Student: The target is the response regulator SirA from Actinomycetota.

Target sequence: MKEIDARGLLCPLPIINLGKAMSQCESGDELLLHSDDPATQSDLNAWSRMTGNTVNPITATSFLIVKK

Starting antibody Fv, with each chain numbered sequentially: VH: EVQLLESGGGLVQPGGSLRLSCAASGFTFSSYYMSWVRQAPGKGLEWVSSIARGRDLTYYADSVKGRFTISRDNSKNTLYLQMNSLRAEDTAVYYCAREAGSYPDDPDGIAVWGQGTTVTVSS VL: QAVLTQPASLSASPGASASLTCTLRSGFNVRFSAIYWYQQKPGSPPQYLLRYLFDSYKQQGSGVPSRFSGSKDASANAGILLISGLQSEDEADYYCMIYDSNDQVFGGGTKLTVL

Predicted starting complex, target first:
């Protein structure tokens, strides 16, 4: 499972990095994103609606992503 | 050494107010999410409130929404909990806790707890 | 809203193993929850033991012996804390916790007695 550590980065960089990693994934693949920017969850919710990928918050700053 | 020291607990009547403080040291306070977790006598742990690294994004348990306000002063390395309209069920030990932060090597989630400060709401 | 159920008490002999369960309410899938475990001794604050999401994504707390380990039972929708080689100092209350979005949800706790 891929892990993306974007802690310390400001939005939108965590979402951009996530999108790059997702391009290398197949349907059903899982990624773990770490991002401590407070806007991350709001941005991920919008990204999830746009892409169809699912976002499962694990903590306030860690998110399990499943590719559609 | 990472330390969290709570203060401001005491005895208060129902409907009263208290302000809890948590002095943080040994880490870059402004880089971490912070939480308050409470424990009533003889009971389990209950999450109360959390605040992001900045002061504008806050979260509350339903049981305290509208009555409690979490805040932080990053220049003083201090976390606060303003508790208003206190009720008997708010009687507990209140713990300050450090959540995840900006540093990749740190644990995610709650991994550091303070000693606790006791709040007693009684007539 | 997430709810975590733990048995109120559990007893085991020194040197044996104890398996502490943390069951998620219907509508939540344990596969997508990192299970955090905390130990609390009388008169002391809780201490972080470990976090388990998958075998490939787990973390032991600083100074926590390797005889403490996490796992999941998918058929029971439960997180599991396994304590092997039980010692008398393992007698404590044990809490599980998960995040439900930005909310933290704790189980009711299990009192472990080492006889």
């Amino acid at each position: 499972m891929k892990e993306i550590d974007a802690r310390g980065l400001l939005c939108p960089l965590p979402i951009i990095n996530l999108g790059k990693a997702m391009s290398q994934c197949e349907s059903g693949d899982e990624l773990l994103l770490h991002s401590d920017d407070p806007a991350t969850q709001s941005d991920l919710n919008a990204w999830s609606r746009m892409t169809g990928n699912t976002v499962n918050p694990i903590t306030a700053t860690s998110f399990l992503i499943v590719k559609k | 050494e990472v330390q969290l020291l709570e203060s401001g607990g005491g005895l208060v009547q129902p409907g009263g107010s208290l302000r809890l403080s948590c002095a943080a040291s040994g880490f870059t306070f402004s880089s971490y999410y912070m939480s308050w977790v409470r424990q009533a006598p003889g009971k389990g742990l209950e999450w109360v409130s959390s605040i992001a690294r900045g002061r504008d994004l806050t979260y509350y348990a339903d049981s305290v929404k509208g009555r409690f306000t979490i805040s932080r002063d990053n220049s003083k390395n201090t976390l606060y909990l303003q508790m208003n309209s206190l009720r008997a069920e708010d009687t507990a030990v209140y713990y300050c806790a450090r959540e995840a932060g900006s540093y990749p090597d740190d644990p995610d989630g709650i991994a550091v707890w303070g000693q606790g400060t006791t709040v007693t709401v009684s007539s | 809203q997430a709810v975590l159920t733990q048995p109120a008490s559990l007893s085991a002999s020194p040197g044996a193993s104890a398996s502490l369960t943390c069951t998620l309410r219907s509508g939540f899938n344990v596969r997508f929850s990192a299970i955090y475990w905390y130990q609390q001794k009388p008169g002391s604050p809780p201490q972080y033991l470990l976090r388990y999401l998958f075998d490939s994504y787990k973390q032991q707390g600083s100074g926590v012996p390797s005889r403490f380990s996490g796992s999941k039972d998918a058929s029971a929708n439960a997180g599991i804390l396994l304590i092997s080689g039980l010692q008398s100092e393992d007698e404590a209350d044990y809490y599980c916790m998960i995040y439900d979005s930005n909310d933290q949800v704790f189980g009711g706790g299990t009192k472990l007695t080492v006889l």

Tutor: Every structure and binding outcome here is a computational prediction, and none comes from an assay.

Student: What happens in the first step, with heavy-chain G101R and light-chain L53F?

Tutor: Predicted affinity decreases. The edits put a long, positive side chain into CDR-H3 and an aromatic ring into CDR-L2. Neither the start nor this variant has a reliable placement on the target, so contacts cannot explain the drop. The start remains the working design.

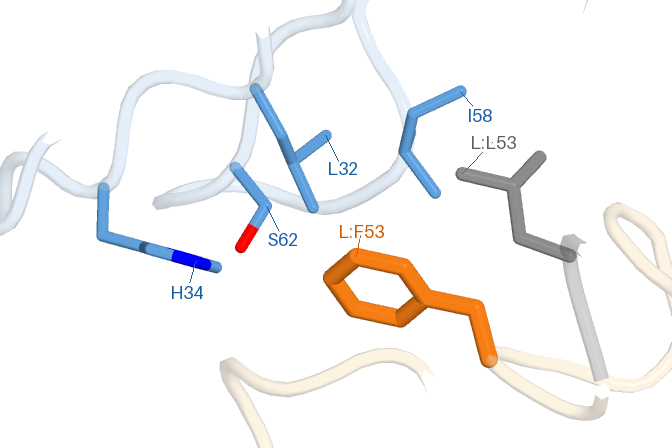
Light-chain L53F near target L32, H34, I58 and S62, with the old side chain gray, the new one orange and target residues blue. Only one of the repeated predictions is pictured each time, with dashes for its possible hydrogen bonds; only those that persist from model to model count as bonds in the text.

Student: What about heavy-chain S31N with light-chain A34Y?

Tutor: That pair also scores below the start. A CDR-H1 hydroxyl gives way to an amide, and a CDR-L1 methyl grows into a phenol. The binding geometry stays uncertain, and neither edit is kept.

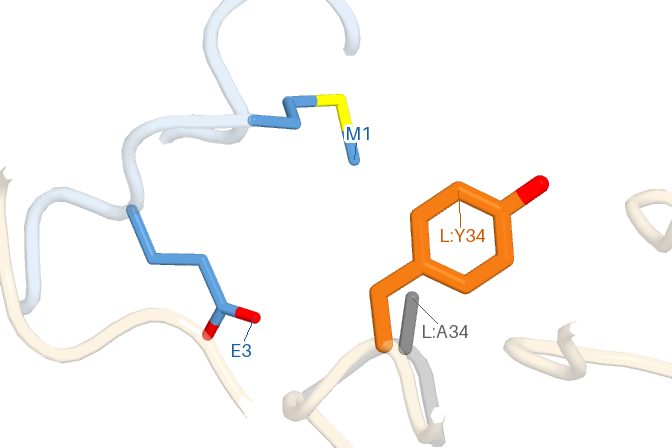
Light-chain A34Y with target M1 and E3, the old binder superimposed on the new pose.

Student: How do heavy-chain L57K and light-chain Y99W fare?

Tutor: Predicted binding is weaker than for the start. Lysine adds charge at a hydrophobic CDR-H2 position, while tryptophan enlarges a ring in CDR-L3. Without a dependable model of the complex, the cause is open.

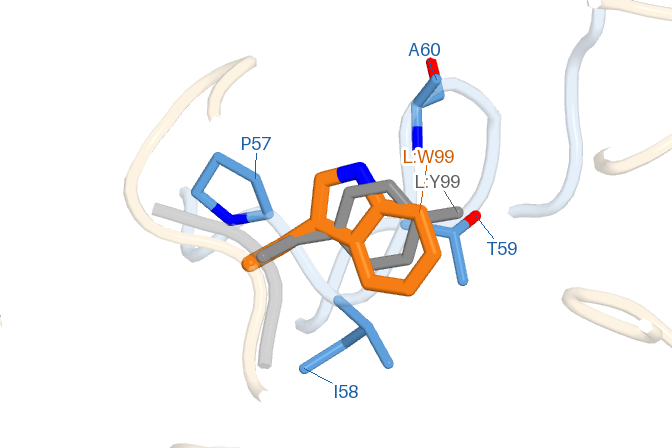
Light-chain Y99W beside target P57, I58, T59 and A60.

Student: And if light-chain Y99W is paired with light-chain Y57D?

Tutor: This scores below the start too. Y57D replaces a CDR-L2 ring with a short acid, and the antibody's position is still unresolved. Both variants with Y99W lose, but each has another edit, so the tryptophan cannot be singled out.

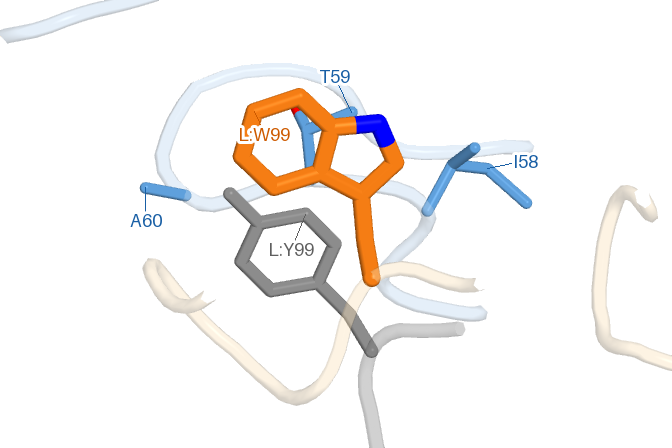
Light-chain Y99W beside target I58, T59 and A60.

Student: What comes of heavy-chain Y33F with light-chain F32Y?

Tutor: Predicted affinity increases, and this becomes the working design. One edit removes a hydroxyl from CDR-H1, the other adds one to CDR-L1, and a credible binding mode now emerges. Heavy-chain F33 rests on target A60 and T61, while light-chain Y32 lies against target N56, L64 and V66.

Phenylalanine plausibly suits the methyl groups of the first patch, and tyrosine the mixed polar and hydrophobic character of the second. Since the edits arrive together, neither gets sole credit.

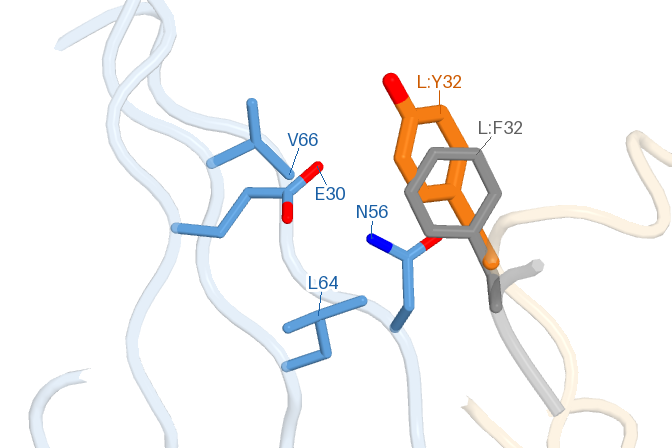
Light-chain F32Y among target E30, N56, L64 and V66.

Student: From there, what do light-chain Y32H and L53Y do?

Tutor: Predicted binding is far weaker. In the working design, light-chain Y32 covers target N56, L64 and V66, and light-chain L53 meets target I58 and L64. The variant can no longer be placed with confidence. A smaller, more polar histidine may cover this largely hydrophobic strand surface poorly, or tyrosine may not fit where leucine does.

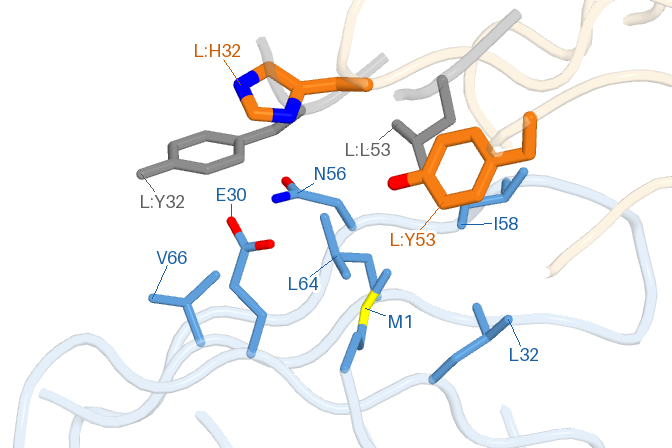
Light-chain Y32H and L53Y with target residues including N56, I58, L64 and V66.

Student: What does light-chain F54R do on its own?

Tutor: It scores above the working design and is carried forward. The CDR-L2 phenylalanine lies against target M1 and L64, whereas arginine forms a salt bridge with target E30. This position apparently gains more from pairing with the acid beside the hydrophobic patch than from adding nonpolar contact.

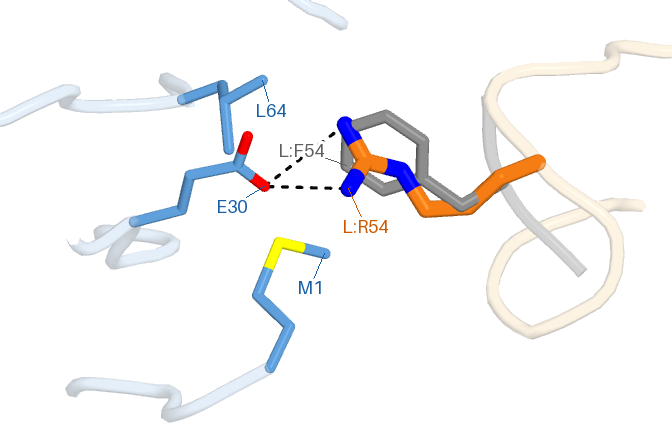
Light-chain F54R with target M1, E30 and L64.

Student: And the neighboring edit, light-chain L53H?

Tutor: Predicted affinity decreases sharply. Leucine sits against target I58, and with histidine the whole binding arrangement becomes uncertain. This edit stands alone, so it shows that the position matters. A flat, polar ring is probably a poor substitute for a branched hydrocarbon facing isoleucine.

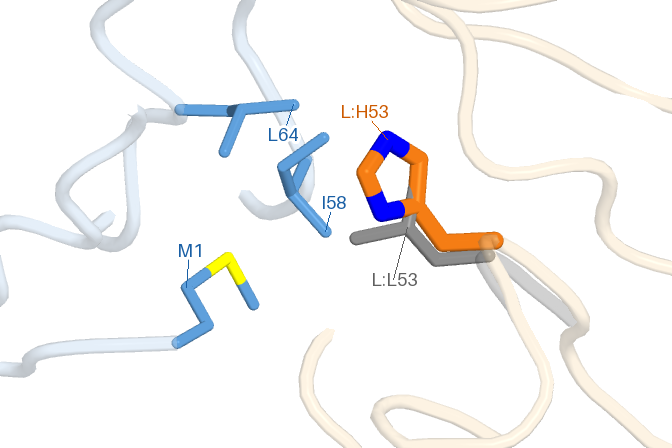
Light-chain L53H with target M1, I58 and L64, the variant superimposed on the earlier design's pose.

Student: How does light-chain Y99S compare?

Tutor: It scores far below the working design. The CDR-L3 tyrosine lies along target P57, I58 and T59, which serine only grazes. Light-chain N102 also loses contact with target Q41.

New contacts appear elsewhere: heavy-chain A100 with target T61, heavy-chain D108 with target T59, and light-chain L53 with target L64. They do not make up the difference, which suggests that this stretch needs the broad coverage of a ring.

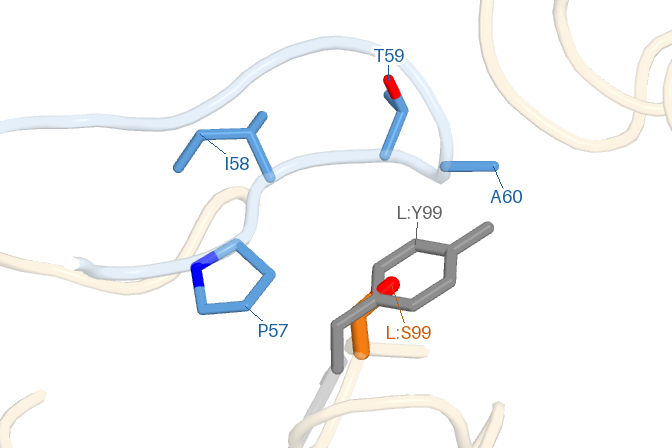
Light-chain Y99S alongside target P57, I58, T59 and A60.

Student: What about heavy-chain R53K together with light-chain L53G?

Tutor: Predicted binding is much weaker. Beforehand, heavy-chain R53 in CDR-H2 lies against target D36 and forms a salt bridge with it, while light-chain L53 touches target I58. Afterward there is no trustworthy pose. Lysine keeps the charge but changes its reach and shape, and glycine removes the hydrophobic side chain entirely. Either could contribute.

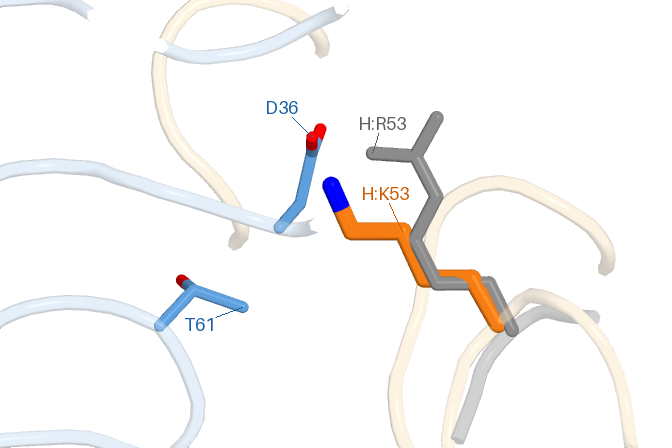
Heavy-chain R53K with target D36 and T61, the variant superimposed on the earlier design's pose.

Student: What follows from heavy-chain G101F and light-chain Y32T?

Tutor: A large decrease in predicted affinity. Heavy-chain G101 makes a backbone hydrogen bond to target T61, but phenylalanine hardly engages that residue. Light-chain T32 gains a hydrogen bond to target N56 and still meets N56 and L64, yet loses the tyrosine's contact with V66. Light-chain N102 also leaves target Q41. The new hydrogen bond seems too little to offset these losses, though the edits' shares are unknown.

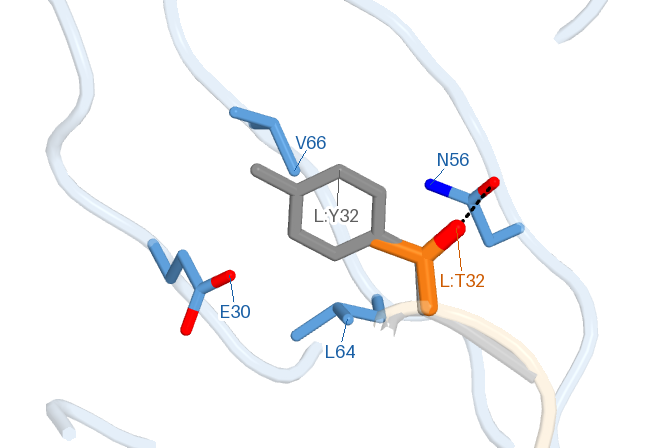
Light-chain Y32T among target E30, N56, L64 and V66.

Student: How does heavy-chain S102Y turn out?

Tutor: It scores below the working design. This CDR-H3 serine only brushes target R7 and T61. Tyrosine settles against target R7 and D36, and light-chain L53 picks up target L64. The contacts do not explain the loss, and they show that a design can touch more of the target without scoring higher.

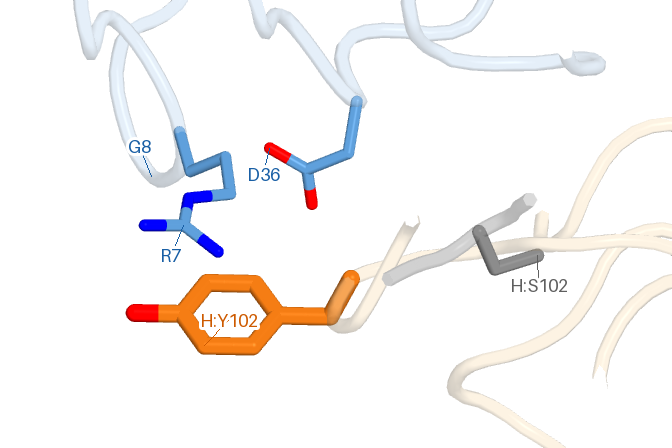
Heavy-chain S102Y with target R7, G8 and D36, the old binder superimposed on the new pose.

Student: What is the result of heavy-chain L57A and G101D?

Tutor: Predicted binding is stronger, and both edits join the working design. Heavy-chain A57 keeps the leucine's contact with target P38 using a smaller side chain. Heavy-chain D101 hydrogen-bonds to target T61 in place of glycine's backbone bond, and a carboxylate is a good acceptor for a threonine hydroxyl.

Elsewhere, light-chain L53 gains contact with target L64, and light-chain S101 with target Q41. The benefit could come from either edit or both.

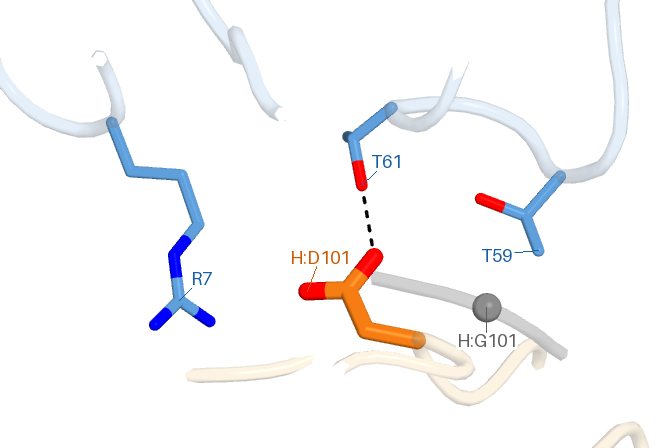
Heavy-chain G101D near target R7, T59 and T61.

Student: And heavy-chain R53W with light-chain R31H?

Tutor: Predicted affinity decreases steeply. Heavy-chain R53 gives up its salt bridge with target D36, although tryptophan does lie against D36 and T61. In CDR-L1, light-chain R31 gives up its salt bridge with target E30, which histidine scarcely reaches. Tryptophan is neutral and histidine mostly so, making lost charge pairing the likely cause, though this step cannot say which bridge matters more.

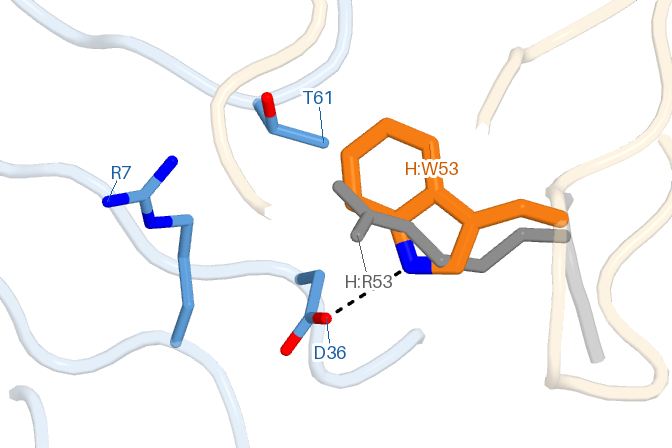
Heavy-chain R53W near target R7, D36 and T61.

Student: What does heavy-chain D101S do?

Tutor: Predicted binding is weaker, so aspartate stays. Its hydrogen bond to target T61 is replaced by a backbone bond, as seen with glycine. That supports a contribution from the aspartate side chain itself, while leaving the value of heavy-chain L57A unsettled.

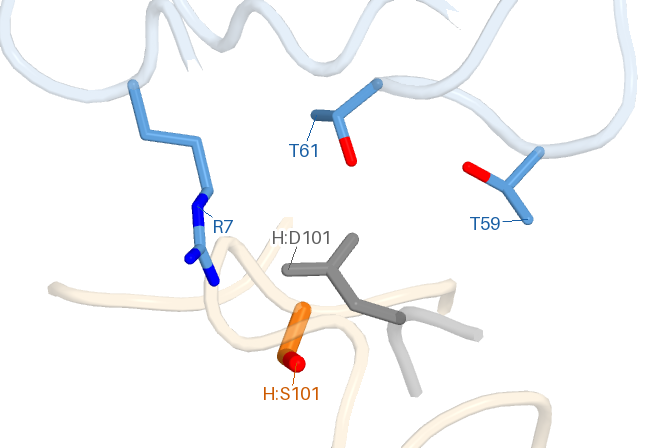
Heavy-chain D101S near target R7, T59 and T61.

Student: How about light-chain R54S?

Tutor: The variant scores below the working design. Arginine's salt bridge with target E30 disappears, and serine makes no lasting contact with the target. Arginine now outscores both a large hydrophobic residue and a small polar one here, which points to its charge and reach.

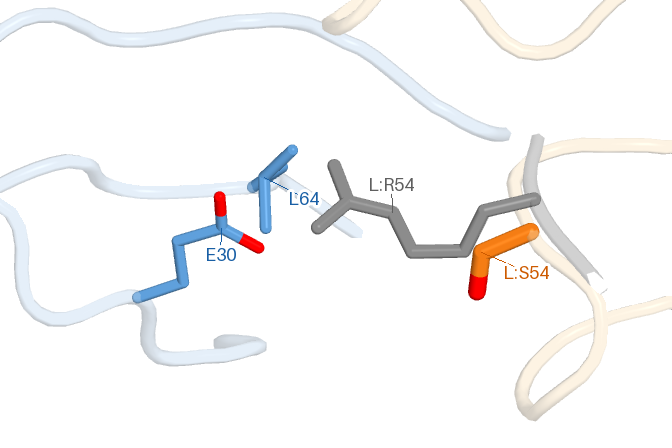
Light-chain R54S with target E30 and L64.

Student: What happens with light-chain A34W and L53G?

Tutor: Predicted affinity decreases greatly, and neither edit is kept. Light-chain A34 and L53 both rest on target I58, with L53 also meeting L64, but the variant has no convincing placement. Tryptophan may crowd a space suited to a methyl group, while glycine may leave a gap.

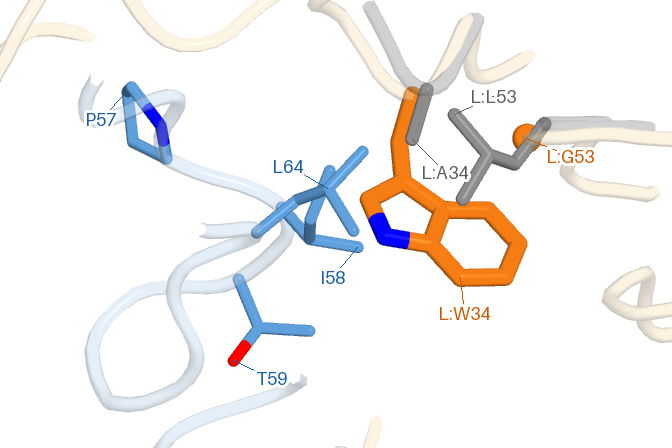
Light-chain A34W and L53G with target P57, I58, T59 and L64, the variant superimposed on the earlier design's pose.

Student: Which design is best overall?

Tutor: The one carrying heavy-chain Y33F, L57A and G101D with light-chain F32Y and F54R. It scores far above the start, and its interface is predicted with moderate confidence.

Its sequence: VH: EVQLLESGGGLVQPGGSLRLSCAASGFTFSSYFMSWVRQAPGKGLEWVSSIARGRDATYYADSVKGRFTISRDNSKNTLYLQMNSLRAEDTAVYYCAREADSYPDDPDGIAVWGQGTTVTVSS VL: QAVLTQPASLSASPGASASLTCTLRSGFNVRYSAIYWYQQKPGSPPQYLLRYLRDSYKQQGSGVPSRFSGSKDASANAGILLISGLQSEDEADYYCMIYDSNDQVFGGGTKLTVL

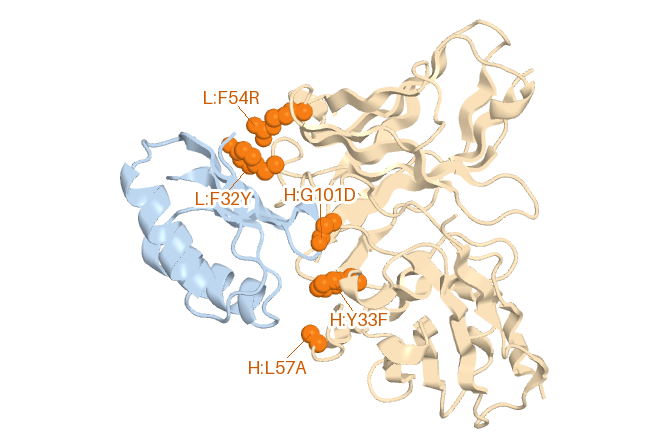
The whole final complex, with the target pale blue, the binder pale orange and side chains that differ from the start as orange spheres.

Student: So what does this target want from a binder?

Tutor: The predictions favor close coverage of its hydrophobic strand surface, mostly by the light chain. That means tyrosine at light-chain 32 over target N56, L64 and V66, tyrosine at light-chain 99 along target P57 to A60, and leucine at light-chain 53 against target I58 and L64. Light-chain A34 also meets target I58, light-chain Y36 hydrogen-bonds to that residue's backbone, and light-chain Y57 covers target M1 and L32, though no step isolates these positions.

Around this surface, they favor matched charges and hydrogen bonds: light-chain R31 and R54 for target E30, heavy-chain R53 for target D36, and heavy-chain D101 for target T61. Single edits support light-chain R54 and heavy-chain D101 most directly. Heavy-chain F33 adds nonpolar contact with target A60 and T61, and heavy-chain A57 with target P38.

They disfavor replacing light-chain L53, shrinking light-chain Y32 or Y99, and exchanging the bridging arginines for neutral residues, although some of that evidence comes from paired edits. Extra bulk is no dependable remedy either, since the variants with large side chains at heavy-chain 101, heavy-chain 102 or light-chain 34 all have weaker predicted binding.